Mutating a minibinder against UPF0102 protein DHH42_05930

The target is UPF0102 protein DHH42_05930 from Eubacteriales: MRAEGIRGESLAEGYLKSKGYKIIGRNEKLMGIEVDLIATAPDGDVCFIEVKSRTTYSYGYALEAVTPAKIARYKRFINLYTQIHRLYDKTLRIDVIAVSGDDVEHIENVGG

The starting binder, and first template, has 66 residues: MLSPRDREKLRRLAPYLRDRDSLRGRVVLAAAAGERSPDIDEAAVEALAYYAENADDPEVREYLRQ

The predicted pose of the binder on its target:
Amino acid sequence: MRAEGIRGESLAEGYLKSKGYKIIGRNEKLMGIEVDLIATAPDGDVCFIEVKSRTTYSYGYALEAVTPAKIARYKRFINLYTQIHRLYDKTLRIDVIAVSGDDVEHIENVGG
Amino acid sequence: MLSPRDREKLRRLAPYLRDRDSLRGRVVLAAAAGERSPDIDEAAVEALAYYAENADDPEVREYLRQ
Repeated sequence: MRAEGIRGESLAEGYLKSKGYKIIGRNEKLMGIEVDLIATAPDGDVCFIEVKSRTTYSYGYALEAVTPAKIARYKRFINLYTQIHRLYDKTLRIDVIAVSGDDVEHIENVGG
Repeated sequence: MLSPRDREKLRRLAPYLRDRDSLRGRVVLAAAAGERSPDIDEAAVEALAYYAENADDPEVREYLRQ
């Protein structure tokens, strides 16, 4: 993991904790898919989080960087995770956290 | 998707797992217990390939490579 990625993930984790999220997974890999953070939201949702570190782009480009193909890969990971952890009665969603310098933007539910 | 040989390997592997709390380890345990879905099957095949190279016990690695 590059130093920028480590710093970006640390800022994202700190932000989430400050908002009442509980981190339950980091850098989880399976089926060729890597999820940066997994967290329980205060409302009980389970969030699968992509962390984007950007120093040169507006926040709008962070959302555009999450392609339909990547959403589909995340959904396959989530389906397996649900089955293995028996999370059938939970709402599971995909979020993006964009980090630009020290600024953090949290974009909820980008997979619909 | 899982062959009879793959299912036997999963059953034989499960007692020797050291990382039972990992997602991969949990997939092996679920598949060995008879849980089936397309995603479990795919992940279980991936897990067998992983442990064929990475299990601590060389006899386990050799068995899984057969």

All structures and binding outcomes here are computer predictions, not measurements.

1. Problem: The binder's loop residue Glu35 forms a salt bridge with target Arg86. Does mutating glutamate 35 to leucine send predicted binding up or down, or leave it flat? Solution: Sharply down. The variant has no reliable modelled placement on the target. Leucine cannot pair with arginine's positive charge, which suggests that the salt bridge is an important anchor.

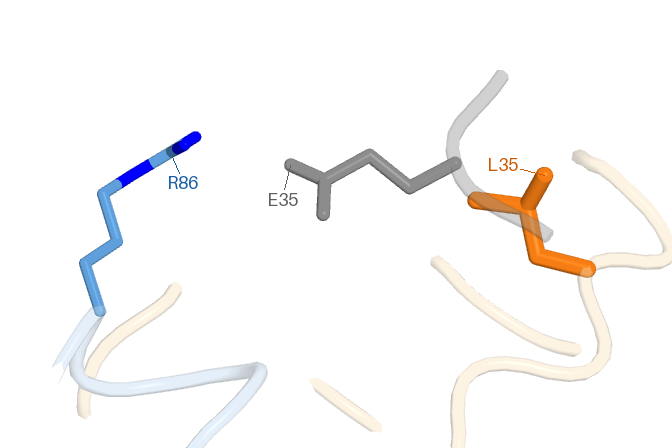
Glutamate 35 to leucine is overlaid on the template's pose beside target Arg86, with the old side chain gray, the new one orange and the target blue. Here and below, any dashes link polar atoms that lie close in one sampled model; the description keeps to bonds found in a majority of the models.

2. Problem: Binder Asp6, in helix 1, has no lasting contact with the target. Is aspartate 6 to glutamate worth pursuing? Solution: Not for binding, which is predicted to be about unchanged, so the template stays. Glu6 also finds no partner, and keeping the same charge away from the interface probably alters little.

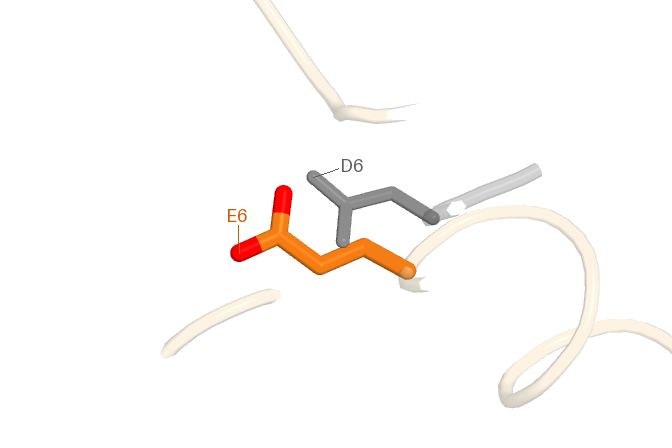
Aspartate 6 to glutamate is shown with no target residue nearby.

3. Problem: A variant combines glutamate 35 to glutamine, serine 37 to glutamate and alanine 43 to phenylalanine. In the binder's loop, Glu35 pairs with target Arg86 and Ser37 hydrogen-bonds to target Gln83, while Ala43 in helix 3 rests against target Leu30, Met31 and Leu80. Does the binder become less sticky? Solution: Yes, it is predicted to be far less sticky, and its docking is uncertain. A lost charge pair or crowding by phenylalanine could be responsible, but the effects cannot be separated.

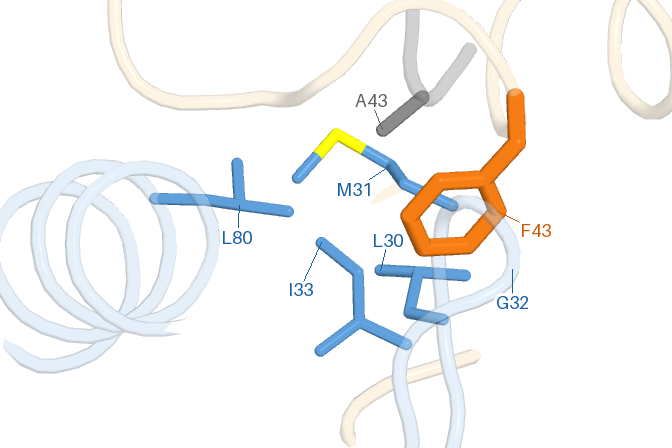
Alanine 43 to phenylalanine is overlaid on the template's pose near target Leu30, Met31 and Leu80.

4. Problem: In binder helix 3, Asp39 lies against target Leu80, Ile40 meets target Ile84, and Glu46 touches target Leu30 while hydrogen-bonding to the target's Met31 backbone. Is combining aspartate 39 to threonine, isoleucine 40 to serine and glutamate 46 to proline an improvement or a regression? Solution: A large predicted regression, with no dependable bound structure. Serine offers less hydrophobic surface and proline can distort a helix, so several causes are plausible.

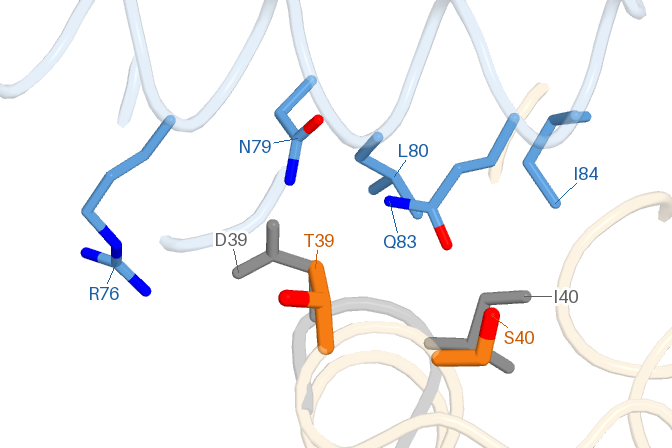
Aspartate 39 to threonine and isoleucine 40 to serine are overlaid on the template's pose near target Leu80 and Ile84.

5. Problem: Binder Ala30 in helix 2 grazes target Ile84, while binder Glu35 and Glu42 pair with target Arg86 and Arg76, respectively. Where does a variant with alanine 30 to isoleucine, glutamate 35 to leucine and glutamate 42 to tyrosine stand relative to the template? Solution: Far behind in predicted binding, with its position unresolved. Leu35 is damaging alone and may be explanation enough.

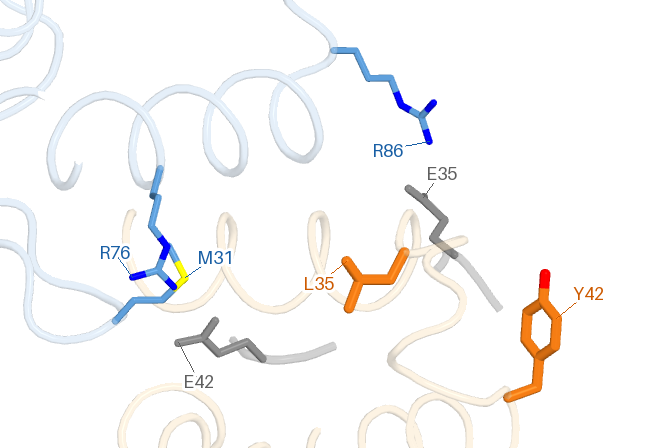
Glutamate 42 to tyrosine and glutamate 35 to leucine are overlaid on the template's pose near target Arg76 and Arg86.

6. Problem: In binder helix 2, Leu23 nestles among target Leu30, Phe77 and Ile84, and Arg24 brushes target Lys29 and Leu30. Binder Glu35 pairs with target Arg86. With leucine 23 to methionine, arginine 24 to glutamine and glutamate 35 to alanine, is binding up, down or flat? Solution: Far down in the prediction, which yields no trustworthy contacts. The missing charge at 35 is again a suspect, though the helix mutations may contribute.

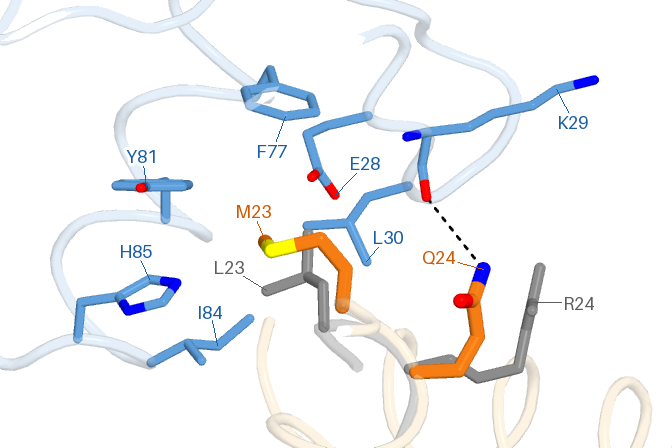
Leucine 23 to methionine and arginine 24 to glutamine appear with target Lys29, Leu30, Phe77 and Ile84.

7. Problem: Binder Leu23 sits in that hydrophobic patch, and Glu35 and Glu42 hold the target's Arg86 and Arg76. Is a variant with leucine 23 to phenylalanine, glutamate 35 to asparagine and glutamate 42 to leucine worth pursuing? Solution: No, it is predicted to bind worse, and no clear binding mode emerges. Neither salt bridge can form, a likely cost, and phenylalanine's own effect remains unknown.

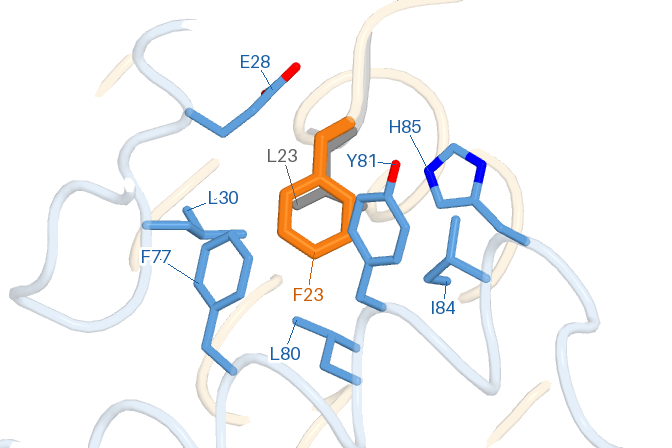
Leucine 23 to phenylalanine appears with target Leu30, Phe77 and Ile84.

8. Problem: Binder Ile40, in helix 3, leans on target Ile84. Does isoleucine 40 to valine make the binder less sticky? Solution: No, it is modelled as about equally sticky, and the template is kept. Val40 meets target Gln83 instead, while target Ile84 gains packing from binder Ala30 and loses it from binder Arg26. These small exchanges appear to balance.

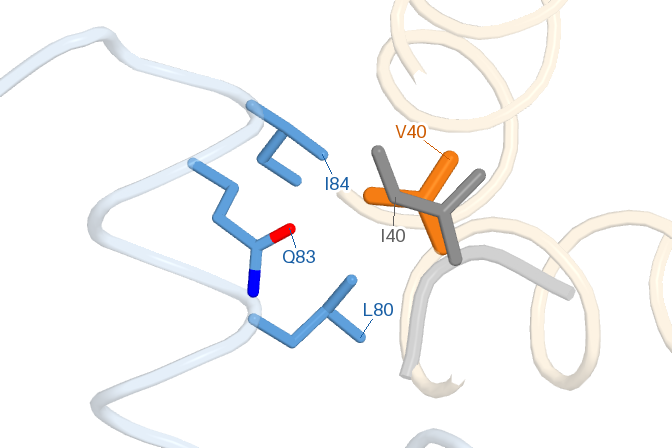
Isoleucine 40 to valine appears with target Leu80, Gln83 and Ile84.

9. Problem: Binder Ser22, in the loop before helix 2, makes no consistent target contact. Is serine 22 to threonine an improvement or a regression? Solution: A large predicted improvement, and this variant becomes the template. Thr22 rests against target Glu28, and binder Leu23 gains contact with target Leu80. Threonine's extra methyl group may add packing and steady the loop, seating its neighbour better in the hydrophobic patch.

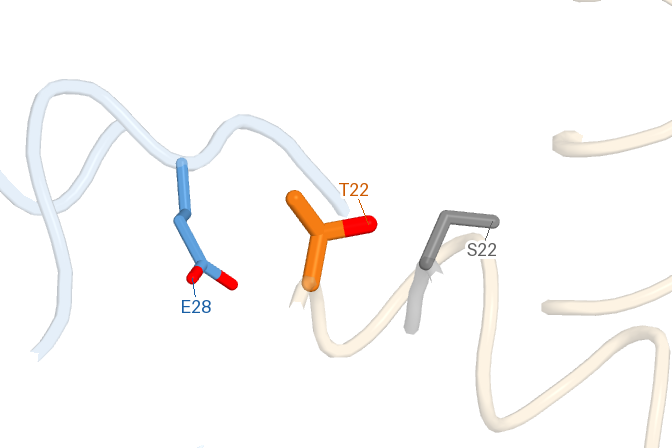
Serine 22 to threonine appears beside target Glu28.

10. Problem: Binder Leu23 now contacts target Leu30, Phe77, Leu80, Tyr81 and Ile84, with a backbone hydrogen bond to target Glu28. Where does leucine 23 to glutamine stand relative to the template? Solution: Far behind in computed binding, without a convincing docked arrangement. A polar amide is probably costly to bury among these largely nonpolar side chains.

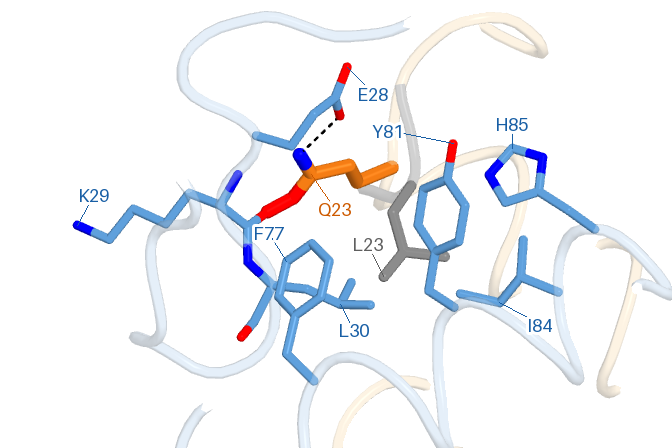
Leucine 23 to glutamine appears with target Leu30, Phe77, Tyr81 and Ile84.

11. Problem: In this template, binder Asp39 forms a salt bridge with target Arg76 and a hydrogen bond with target Asn79. Binder Ile40 meets target Ile84, and binder Glu46 holds target Leu30 and Met31. With aspartate 39 to alanine, isoleucine 40 to glutamate and glutamate 46 to isoleucine, is binding up, down or flat? Solution: Predicted binding is steeply down, and the complex is poorly defined. Removing polar links and placing a charge beside target Ile84 could both hurt.

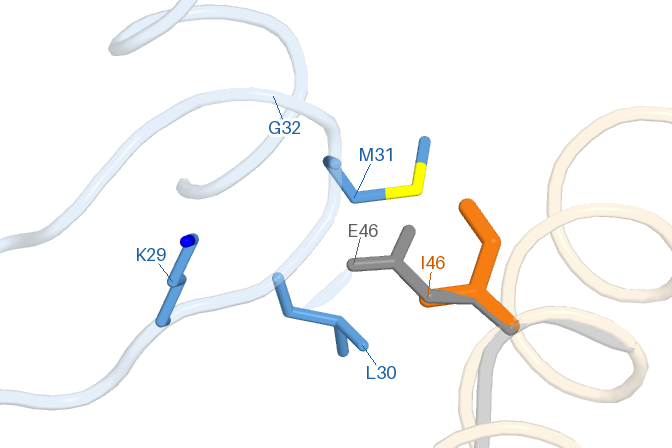
Glutamate 46 to isoleucine is overlaid on the template's pose near target Leu30 and Met31.

12. Problem: Binder Val45 lies in helix 3 without a stable target contact. Is valine 45 to arginine worth pursuing? Solution: No, it is expected to bind worse. Arg45 makes no stable contact either, so the contacts do not explain the loss.

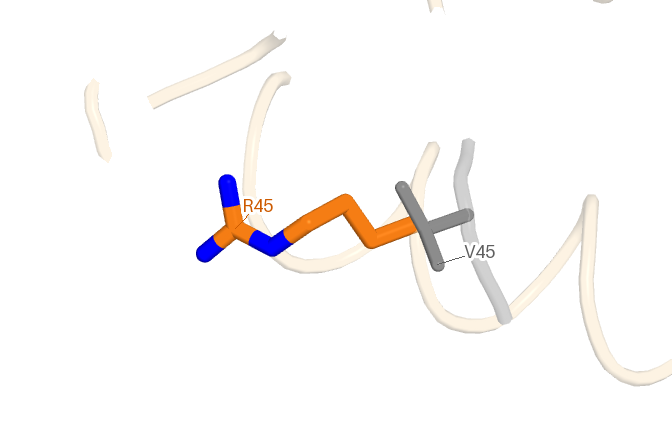
Valine 45 to arginine is shown with no target residue nearby.

13. Problem: Binder Glu46 lies against target Leu30 and hydrogen-bonds to the target's Met31 backbone. Does glutamate 46 to alanine make the binder less sticky? Solution: Yes, much less sticky by prediction. Ala46 only skims target Met31. Binder Asp39 gains a hydrogen bond to target Gln83, and binder Glu42 and Ala43 gain packing with target Met31 and Leu80, respectively, without making up the loss. The long, hydrogen-bonding side chain at 46 appears important.

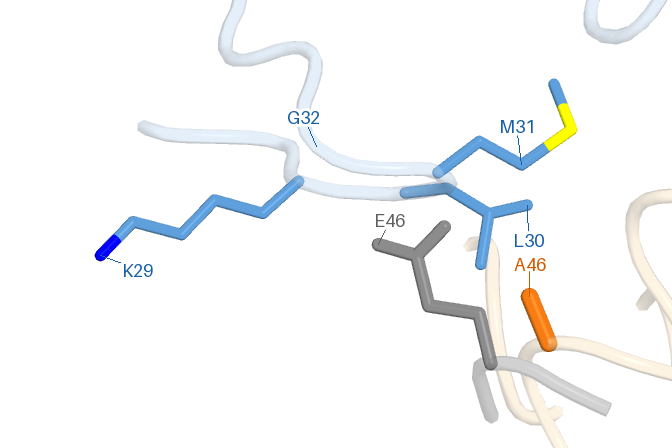
Glutamate 46 to alanine appears with target Leu30 and Met31.

14. Problem: Binder Glu35 engages target Arg86, Ser37 engages target Gln83, and Asp39 engages target Arg76 and Asn79. Is combining glutamate 35 to aspartate, serine 37 to asparagine and aspartate 39 to serine an improvement or a regression? Solution: A large computed regression. Asp35 has no steady partner, Asn37 keeps the hydrogen bond to target Gln83, and Ser39 merely grazes target Leu80. Aspartate seems too short to reach target Arg86, though the drop cannot be assigned to one mutation.

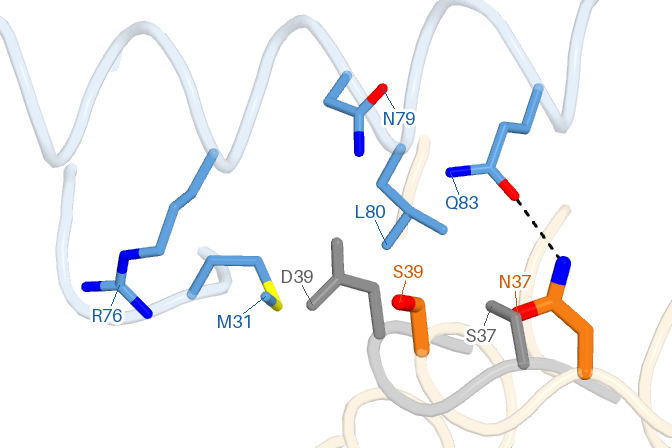
Aspartate 39 to serine and serine 37 to asparagine appear with target Arg76, Asn79, Leu80 and Gln83.

15. Problem: Binder Leu23 fills the hydrophobic patch, Ala30 brushes target Ile84, and Asp39 links to target Arg76 and Asn79. Where does a variant with leucine 23 to threonine, alanine 30 to threonine and aspartate 39 to asparagine stand? Solution: Far behind the template in predicted binding, with no secure placement. The smaller, more polar Thr23 may fill the patch poorly, although it is not tested alone.

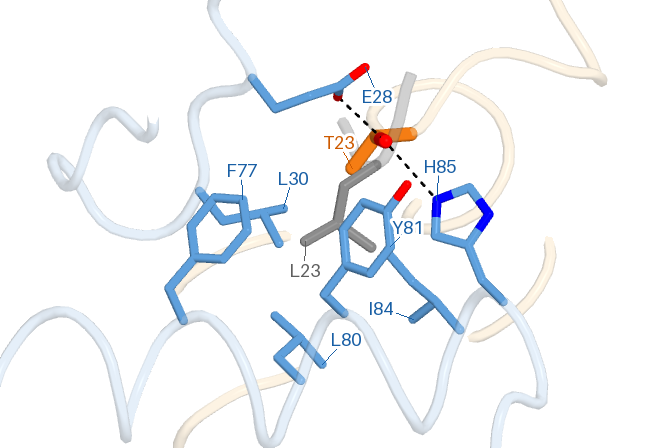
Leucine 23 to threonine appears with target Leu30, Phe77, Leu80 and Ile84.

16. Problem: Binder Ser37 bonds to target Gln83, Glu42 pairs with target Arg76, and Glu46 holds target Leu30 and Met31. With serine 37 to asparagine, glutamate 42 to tyrosine and glutamate 46 to leucine, is binding up, down or flat? Solution: Modelled binding is far down, and the new contacts are uncertain. Losing both carboxylates, with their salt bridge and hydrogen bond, is a plausible cause.

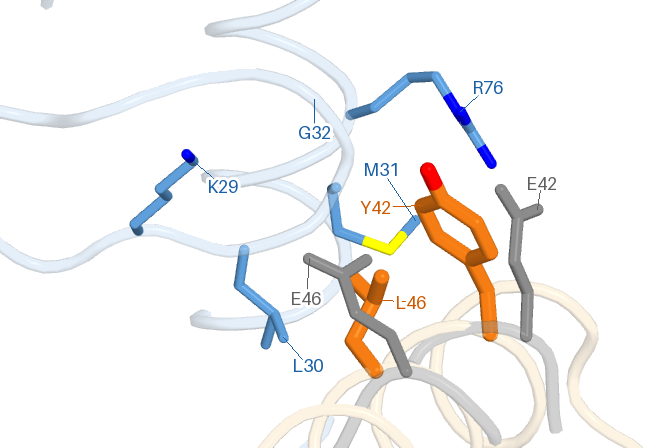
Glutamate 46 to leucine and glutamate 42 to tyrosine are overlaid on the template's pose near target Leu30, Met31 and Arg76.

17. Problem: Binder Glu46 supplies both packing against target Leu30 and a hydrogen bond to target Met31. Is glutamate 46 to leucine worth pursuing alone? Solution: No, it is predicted to bind far worse, with no settled orientation. Since alanine also fails here, the likely need is the hydrogen bond to the target's backbone, which hydrophobic bulk cannot replace.

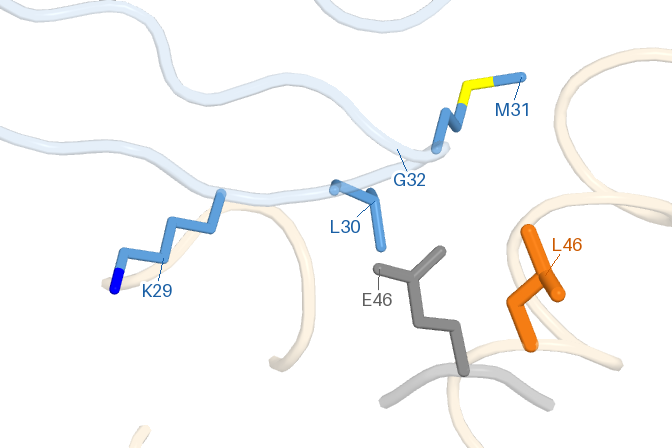
Glutamate 46 to leucine appears with target Leu30 and Met31.

18. Problem: Binder Arg26 in helix 2 lies along target Ile84 and His85, Ser37 bonds to target Gln83, and Ala43 touches target Leu30. Do arginine 26 to tyrosine, serine 37 to asparagine and alanine 43 to isoleucine together make the binder less sticky? Solution: Yes, far less in the prediction, which cannot place it reliably. Asn37 keeps its hydrogen bond in variant 14, so a poor fit at 26 or 43 is a reasonable but unproven explanation.

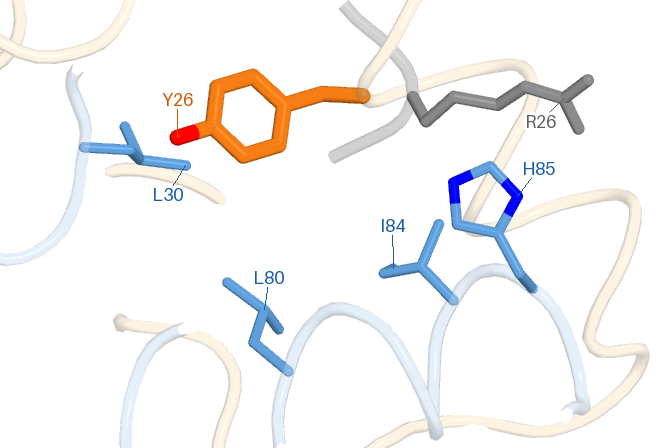
Arginine 26 to tyrosine is overlaid on the template's pose near target Ile84 and His85.

19. Problem: The binder's loop residue Asp21 grazes target Glu28, Asp39 links to target Arg76 and Asn79, and Val60 in helix 4 has no regular target contact. Is combining aspartate 21 to asparagine, aspartate 39 to leucine and valine 60 to leucine an improvement or a regression? Solution: A predicted improvement, and all three mutations enter the template. Leu39 packs against target Asn79 and Leu80, Asn21 still grazes target Glu28, and Leu60 has no partner. Added hydrophobic packing or reduced repulsion from target Glu28 may help, but no mutation can be credited individually.

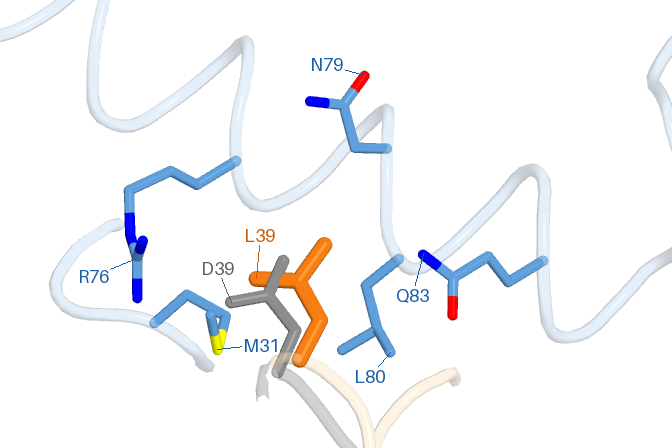
Aspartate 39 to leucine appears with target Arg76, Asn79 and Leu80.

The best design carries serine 22 to threonine, aspartate 21 to asparagine, aspartate 39 to leucine and valine 60 to leucine. It is predicted to bind far better than the starting binder, with a confidently modelled interface.

Its sequence is: MLSPRDREKLRRLAPYLRDRNTLRGRVVLAAAAGERSPLIDEAAVEALAYYAENADDPELREYLRQ

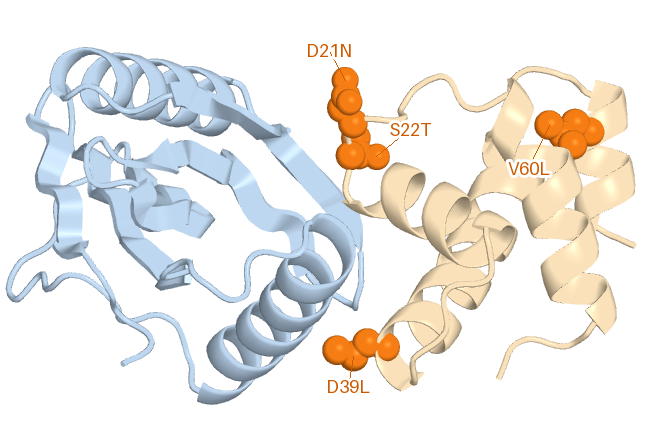
The whole final complex shows the target in pale blue, the binder in pale orange and the mutated side chains as orange spheres.

The predictions favor a binder that covers the target's hydrophobic patch of Leu30, Phe77, Leu80, Tyr81 and Ile84. Binder Leu23 is central, supported by Arg26, Val27, Ala43 and a nonpolar residue at 40, where isoleucine and valine perform alike. Beside them, binder Thr22, Leu23 and Arg24 engage the target strand from Glu28 to Leu30, and threonine at 22 is the one gain traced to a single mutation. Leucine at 39 and asparagine at 21 are favored only as a group with leucine at 60.

Around that patch, the predictions favor polar side chains with enough reach: glutamate at binder position 35 for target Arg86, and glutamate at 46 for the target's Met31 backbone. Binder Glu42 and Ser37 retain their links to target Arg76 and Gln83, though neither is tested alone. The clearest things to avoid are a polar residue at binder position 23, nonpolar replacements at 35 or 46, and arginine at 45. Shortening the acid at 35 or adding bulk at 43 also looks unfavorable, on the weaker evidence of combined mutations.